# Fv variants against a bacterial putative pre-16S rRNA nuclease

Target, putative pre-16S rRNA nuclease: MRILAVDLGKARTGLAVCDEDEVLASPVRAIAERNWDRLADMVAEEAKALSAGRIVVGLPRNMDGSEGESAQNARAFAEHLKTLSVLPVVLWDERGTTITAHGYLNDTDTRGKKRKAVIDAVAATVILQDYLSYRRNRQKNGRLS

Starting Fv, numbered sequentially along each chain: VH: QVQLQESGPGLVKPSETLSLTCTVSGFSISNDAWHWVRQAPGKGLEWLGVINHKEYTQYNTPFTSRLTISVDTSKNQFSLKLSSVTAADTAVYYCARLMTMGPHHWGQGTLVTVSS VL: EIVLTQSPDFQSVTPKEKVTITCRASQSVENYLHWYQQKPDQSPKLLIKHANQRMSGIPSRFSGSGSGTDFTLTINSLEAEDAATYYCQQDLQGPLTFGQGTKLEIK

The predicted pose of the binder on its target:
């Protein structure tokens, strides 16, 4: 199925989508929006336009697994997005995602303002790539029973 | 206080269309997504579908050719039509608020019998 | 479609005892598994959201656990009013599906 990933941000939110076969995750765009009610509407419209069957929202947990204000806000956003899209919306743990994106950009020698813009575009794609890998492993294990 | 109430005919003839309306009070229908669920006598719960105020819908796979869910925001109502009914469609039909930031709400349910 | 299989189908239990009901999903539902209580001639009532989050107003004797494919609803020290049918439900993947139900009776 096509899955839309959302990397929530205070000012900018990144979007990525996969193909129907769940093989390739690609960036869609970033949305500049500080009002998260309005943002949820825009994400729901994107999901409909892309024919997504599921939305994945990044969950910014602390490294010890606890949740702060950002995680609680992401949960509220995901619940609101369920009603606006009428799609399943899942939360995905981001604890390793930023490290992976920075590791990639260090290998490519990307710097400064260009680096920040690329990180915004890459972070949603990394969230989706991690989620797709999880789904492939769970599908293989689920078939054994 | 949010309340959901199903209304419609309790008896429908085979091959005809089952039609139900859910009236929502104490809450704007535009602020959530709205579900239909049914339960055949002595059986479990079966999800039928969902609609929101923008008319975005999802239907359970066996019903995609027979089921229509619609919304009337001016009346704060949403509706179900199930065409070509058989005795297998005899059930208690519930309208419900399930995908929400708050507590879930269910109507009382209304029994619809499909019989000649 | 994700099939949810509950165990047992029926259980007769003495008050004050611990009751355990299981729900097994045909594939991972992560933590998108919810528990409902339905008393005779009543609408279903949500008890537990997201595997282990007890809803406001639900007695503390109810708890949920599990993730992925295996989930448990536990009633510590059963009360007579807990006689009902219990359903698990998933919303990770459309269509939304329910378990077949577990009927709980008091001896």
């Amino acid at each position: 199925m096509r899955i839309l990933a959302v990397d929530l941000g205070k000012a900018r939110t990144g979007l990525a989508v996969c193909d129907e076969d769940e093989v390739l995750a690609s960036p869609v765009r970033a949305i500049a929006e500080r009002n998260w009610d309005r943002l949820a509407d825009m994400v729901a419209e994107e999901a409909k336009a892309l024919s997504a069957g599921r939305i994945v929202v990044g969950l910014p947990r602390n490294m010890d697994g606890s949740e702060g204000e950002s995680a609680q806000n992401a949960r509220a956003f995901a619940e609101h997005l369920k009603t606006l899209s009428v799609l399943p919306v899942v939360l995905w743990d981001e604890r390793g995602t930023t490290i992976t994106a920075h590791g990639y950009l260090n290998d490519t020698d990307t710097r400064g303002k260009k680096r920040k813009a690329v990180i915004d575009a890459v972070a949603a794609t990394v969230i989706l790539q991690d989620y797709l890998s999880y789904r492939r492993n769970r599908q293989k294990n689920g078939r054994l029973s | 206080q949010v309340q959901l109430q199903e209304s419609g005919p309790g008896l429908v003839k085979p091959s005809e269309t089952l039609s139900l309306t859910c009236t929502v009070s104490g809450f704007s229908i535009s602020n959530d997504a709205w579900h239909w669920v049914r339960q055949a006598p002595g059986k479990g719960l079966e999800w039928l579908g969902v609609i929101n105020h923008k008319e975005y819908t999802q239907y359970n796979t066996p019903f995609t050719s027979r089921l229509t869910i619609s919304v009337d925001t001016s009346k704060n109502q949403f509706s179900l039509k199930l065409s070509s009914v058989t005795a297998a469609d005899t059930a208690v039909y519930y309208c419900a608020r399930l995908m929400t930031m708050g507590p879930h709400h269910w109507g009382q349910g209304t029994l619809v019998t499909v019989s000649s | 479609e994700i099939v949810l299989t509950q165990s047992p189908d029926f259980q007769s239990v003495t008050p004050k005892e611990k009751v355990t009901i299981t729900c097994r999903a045909s594939q991972s539902v992560e933590n998108y598994l919810h528990w409902y209580q339905q008393k005779p001639d009543q609408s279903p009532k949500l008890l537990i959201k997201h595997a282990n989050q007890r809803m406001s107003g639900i007695p503390s004797r109810f708890s949920g656990s599990g993730s992925g494919t295996d989930f448990t609803l536990t009633i510590n020290s059963l009360e007579a009013e807990d006689a009902a049918t219990y359903y698990c439900q998933q919303d990770l993947q459309g269509p939304l599906t329910f378990g077949q139900g577990t009927k709980l009776e008091i001896k």

All structures and binding outcomes here are predictions, with no measurements behind them.

## Step 1

VH takes H to F at position 53 and M to W at position 99; VL takes E to W at position 30. VH H53 grazes target L84, VH M99 rests against target K82, and VL E30 hydrogen-bonds to target Y131 and contacts Y134.

Predicted affinity decreases, so the starting design remains the baseline. The rings add contact with target L84, V86 and W92, but the Y131 bond disappears and VL L92 leaves target R54. The lost hydrogen bonds may outweigh the extra packing.

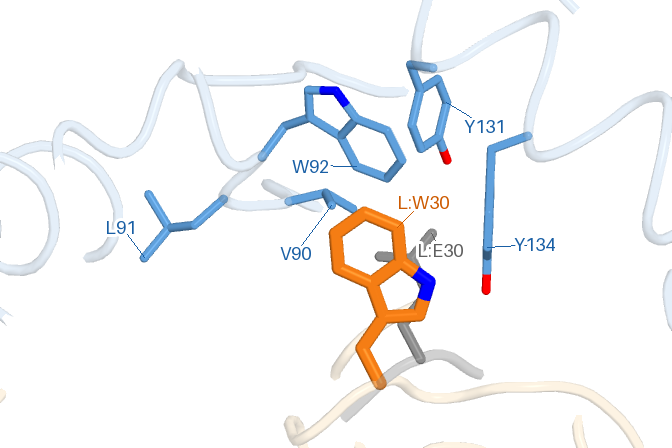
VL E (gray) to W (orange) at position 30, with target V90, L91, W92, Y131 and Y134 in blue. Dashes in these pictures mark polar contacts in a single prediction; the discussion ignores those that don't recur across predictions.

## Step 2

The substitutions are Y to D at VH position 56, M to L at VH position 101 and Y to E at VL position 32. VH Y56 covers target K48, S85 and V86; VH M101 meets target A76, E79 and H80; VL Y32 lies on target V90 and hydrogen-bonds to the L91 backbone.

The calculation strongly disfavors the set. VH D56 gains a salt bridge to target K48, and VH L101 a backbone bond to target E79, but VL E32 hardly reaches the target. Removing both tyrosine rings probably costs more than these gains repay.

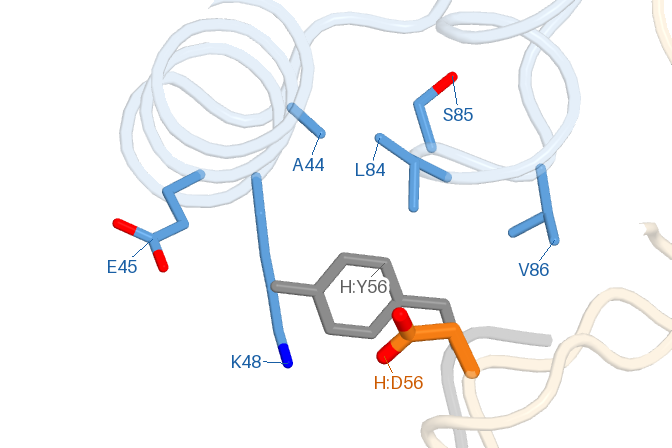
VH Y to D at position 56, with target K48, S85 and V86.

## Step 3

VH Y to N at position 56 accompanies VL E to Y at position 30 and K to Y at position 49. The old residues contact, respectively, the target's K48/S85/V86 patch, its Y131 and Y134, and its E79 through a salt bridge.

The modelled interface deteriorates sharply. VH N56 bonds to the target L84 backbone and VL Y30 still bonds to target Y131, but VL Y49 finds no stable partner. VH K54 loses its bridge to target E45, and VL L92 its bond to target R54. These polar losses may contribute, though no substitution is isolated.

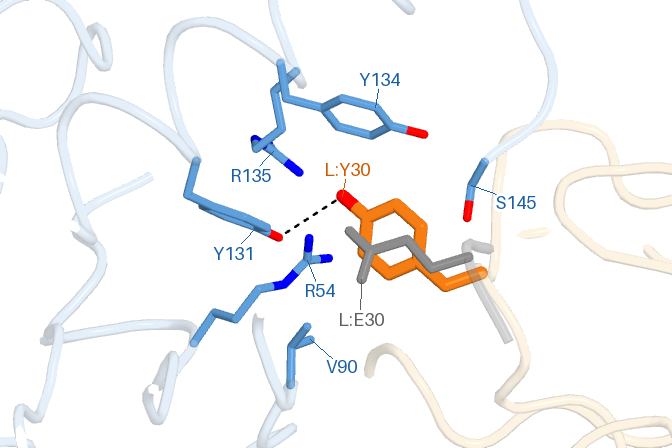
VL E to Y at position 30, with target V90, Y131 and Y134.

## Step 4

VH takes N to D at position 52. This CDR-H2 asparagine hydrogen-bonds to the backbone of target T83 and L84 and touches V86.

Predicted affinity decreases steeply, and the Fv cannot be placed reliably. Aspartate lacks the amide's hydrogen-bond donor, and its charge probably suits the carbonyls at this helix end poorly.

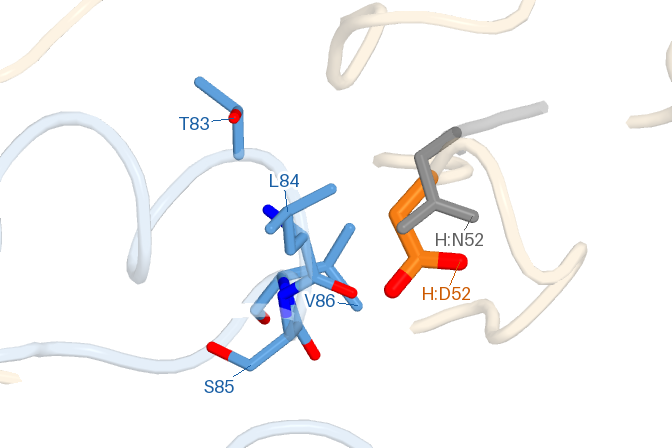
VH N to D at position 52, overlaid on the baseline pose, with target T83 to V86.

## Step 5

This step combines VH I to A at position 51, VH T to I at position 57 and VL E to A at position 30. Both VH residues only skim target V86, while VL E30 engages target Y131 and Y134.

The combination is heavily disfavored by the calculation. No dependable binding geometry emerges, so contacts cannot explain the result. A reshaped CDR-H2 or the missing glutamate could be responsible.

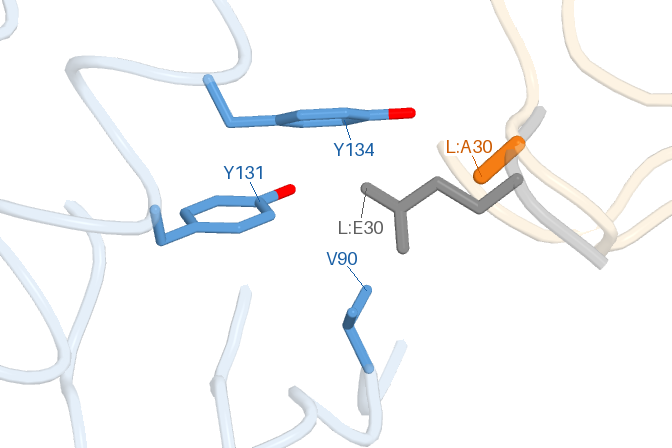
VL E to A at position 30, with target V90, Y131 and Y134.

## Step 6

The substitution is V to L at VH position 50, where valine sits against target V86.

Predicted affinity falls sharply, leaving the binding mode uncertain. Leucine is also hydrophobic, so its extra length or different branching may not fit.

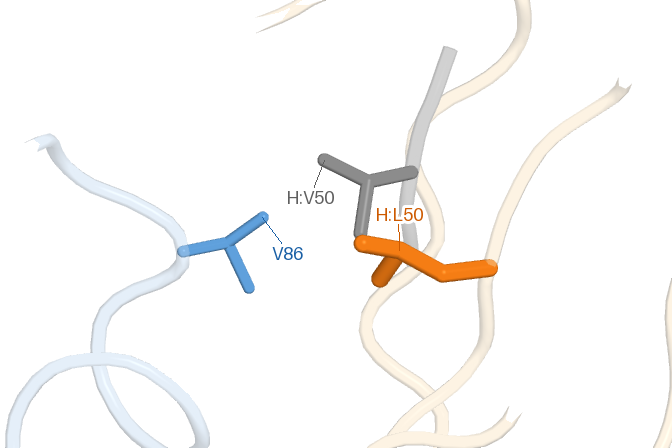
VH V to L at position 50, with target V86.

## Step 7

VL takes L to Q at position 92. This CDR-L3 leucine contacts target R54 and V90, and its backbone hydrogen-bonds to R54.

The modelled interface deteriorates greatly. Glutamine only brushes target P88 and V90, and the R54 bond is gone. The leucine side chain may hold its own backbone in bonding position.

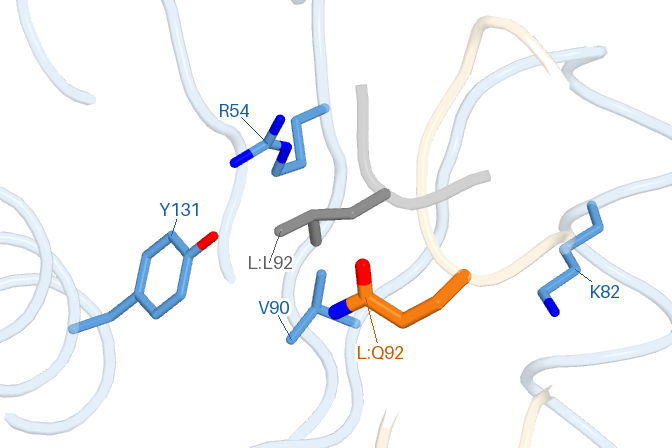
VL L to Q at position 92, with target R54 and V90.

## Step 8

In CDR-H3, M to E at VH position 101 replaces a side chain lying along target A76, E79 and H80.

Predicted affinity increases, and the substitution enters the baseline. VH E101 forms a salt bridge with target R75, which apparently outweighs the nearby like charge of target E79. VH M99 gains contact with target E79 and VL E30 packs against target Y131, while VL L92 leaves target V90.

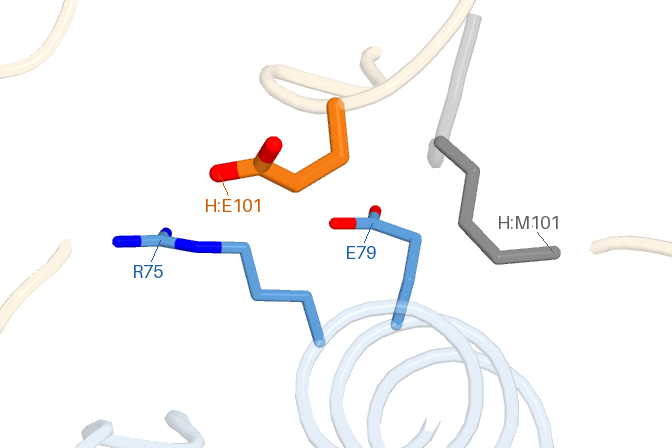
VH M to E at position 101, with the old binder overlaid on the new pose, beside target R75 and E79.

## Step 9

VH takes Q to M at position 58 and M to F at position 99; VL takes D to L at position 91. In the baseline, VH Q58 touches target V86, VH M99 touches target E79, and VL D91 forms a salt bridge with target K82.

The calculation favors the set, and all three carry forward. VH F99 lies against target K82 and V86 and makes a backbone bond to K82, whereas VH M58 and VL L91 make little contact. VH E101 now pairs with target K82, VH Y56 reaches target A44, and the VL S28 backbone bonds to target R135. Better packing around a lysine that still has an acidic partner may explain the gain, but credit cannot be divided.

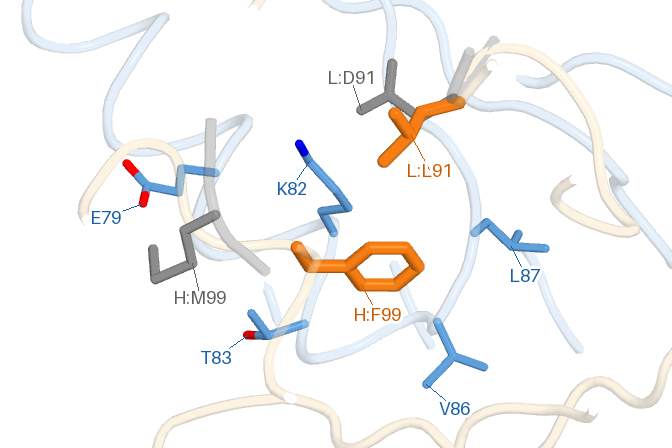
VH M to F at position 99 and VL D to L at position 91, with target E79, K82 and V86.

## Step 10

The substitution is M to F at VH position 58, where methionine grazes target V86.

The modelled interface deteriorates, and methionine stays. The ring reaches target L87, but VL E30 loses contact with target Y134. That distant loss suggests the added bulk shifts the Fv.

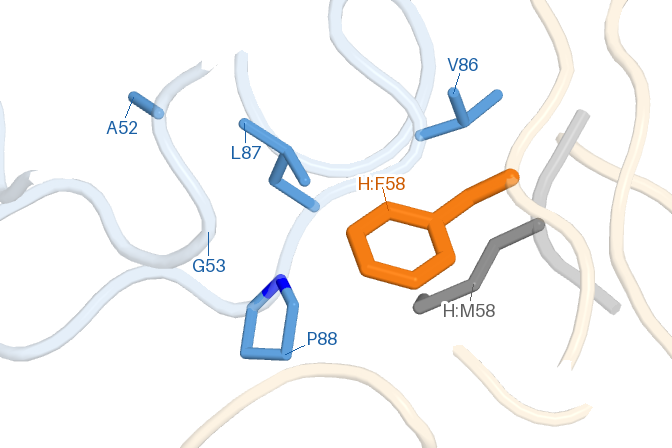
VH M to F at position 58, with target V86, L87 and P88.

## Step 11

VH takes E to V at position 101. The glutamate pairs with target K82 and contacts target E79, including through a backbone hydrogen bond.

Predicted affinity decreases. Valine still touches E79 but makes neither polar interaction, and VL S28 and E30 lose their links to target R135. An acid appears more useful here than a hydrophobic side chain.

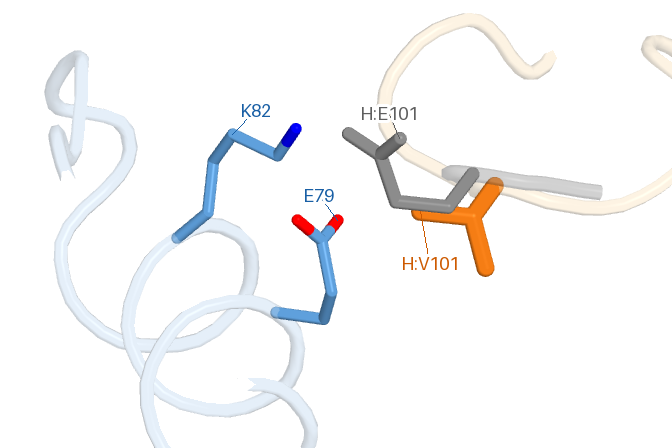
VH E to V at position 101, with target E79 and K82.

## Step 12

The change is E to V at VL position 30. In this baseline, the glutamate hydrogen-bonds to target Y131, rests against Y131 and Y134, and forms a salt bridge with R135.

Valine is strongly disfavored by the calculation. It contacts target W92 and Y134 but supplies no polar bonds, and the VL S28 backbone releases target R135. New bonds from VL Q27 to target R135 and VL S28 to target Y134 apparently cannot replace the carboxylate.

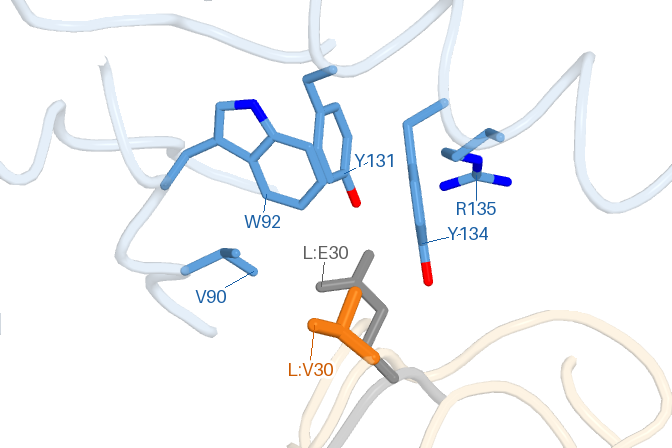
VL E to V at position 30, with target W92, Y131, Y134 and R135.

## Step 13

VL takes Y to W at position 32, where tyrosine covers target V90 and bonds to the L91 backbone.

A large decrease in predicted affinity follows. Tryptophan keeps the V90 contact without the hydrogen bond. VH A33 also leaves target T83, and the backbone bonds of VH E101 and VL S28 disappear. Both the tyrosine's hydroxyl and its size probably matter.

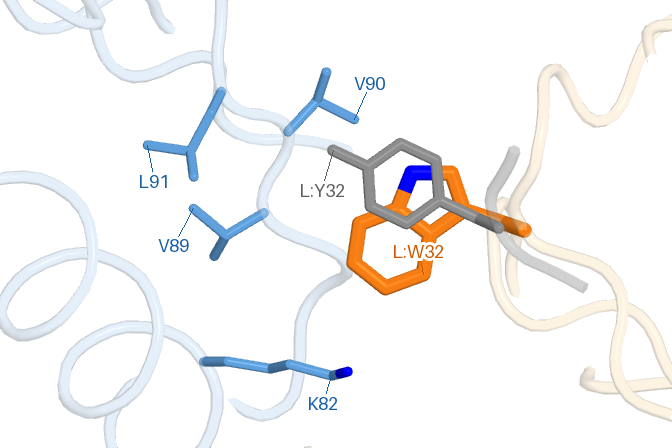
VL Y to W at position 32, with target V89, V90 and L91.

## Step 14

Q to I at VL position 93 replaces a glutamine that, in this baseline, touches target M1 and hydrogen-bonds to target R54.

The calculation disfavors this by a wide margin and yields no trustworthy complex. Isoleucine cannot make a side-chain hydrogen bond, and its branching may strain CDR-L3.

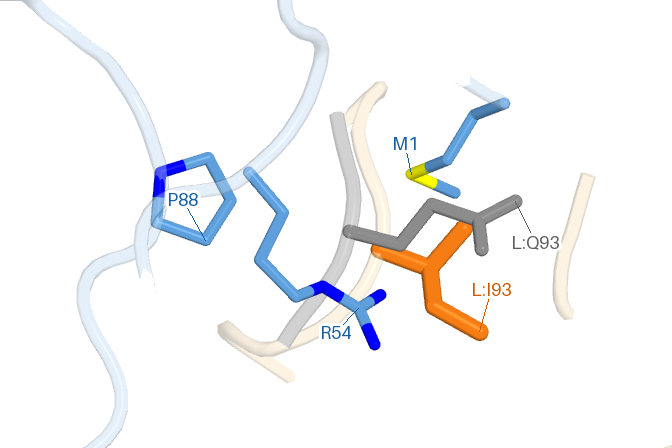
VL Q to I at position 93, with target M1, R54 and P88.

## Step 15

VH takes N to Y at position 52, where asparagine still bonds to the target T83 and L84 backbone beside V86.

Predicted affinity drops steeply, and the Fv's placement is unresolved. Like aspartate, tyrosine probably cannot reproduce the compact amide's hydrogen bonds.

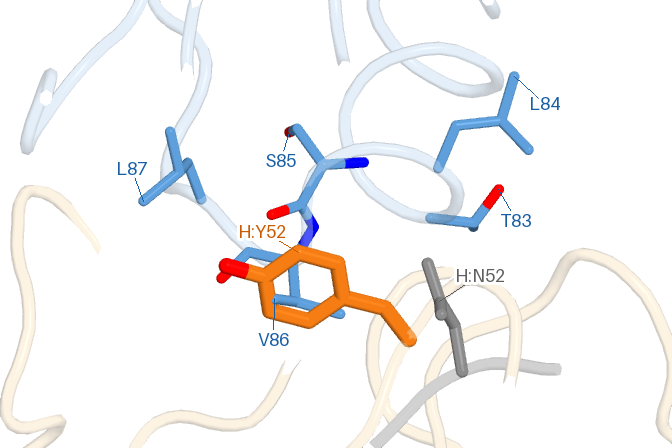
VH N to Y at position 52, overlaid on the baseline pose, with target T83 to L87.

## Best design and what the predictions favor

The step 9 design ranks highest, with predicted affinity far above the start. It carries VH M58, F99 and E101, and VL L91.

Final Fv: VH: QVQLQESGPGLVKPSETLSLTCTVSGFSISNDAWHWVRQAPGKGLEWLGVINHKEYTMYNTPFTSRLTISVDTSKNQFSLKLSSVTAADTAVYYCARLFTEGPHHWGQGTLVTVSS VL: EIVLTQSPDFQSVTPKEKVTITCRASQSVENYLHWYQQKPDQSPKLLIKHANQRMSGIPSRFSGSGSGTDFTLTINSLEAEDAATYYCQQLLQGPLTFGQGTKLEIK

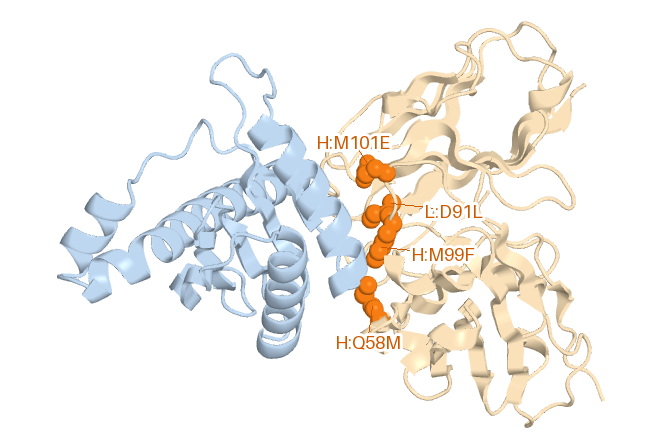
The final complex, with the target pale blue, the binder pale orange and side chains that differ from the start as orange spheres.

Around target T83 to V86, the predictions favor a small amide at VH 52, a compact valine at VH 50 and, less certainly, tyrosine at VH 56. Near target K82, they favor an acid at VH 101. VH F99 suits this region too, but is supported only together with VH M58 and VL L91.

On VL, they favor glutamate at 30 facing target Y131 and R135, tyrosine at 32 for the target V90–L91 strand, and leucine at 92 with glutamine at 93 beside target R54.

The calculations argue against extra bulk at VH 50, VH 58 or VL 32, an acid or ring at VH 52, and trading well-placed polar groups for hydrophobic contact at VH 101, VL 30 or VL 93.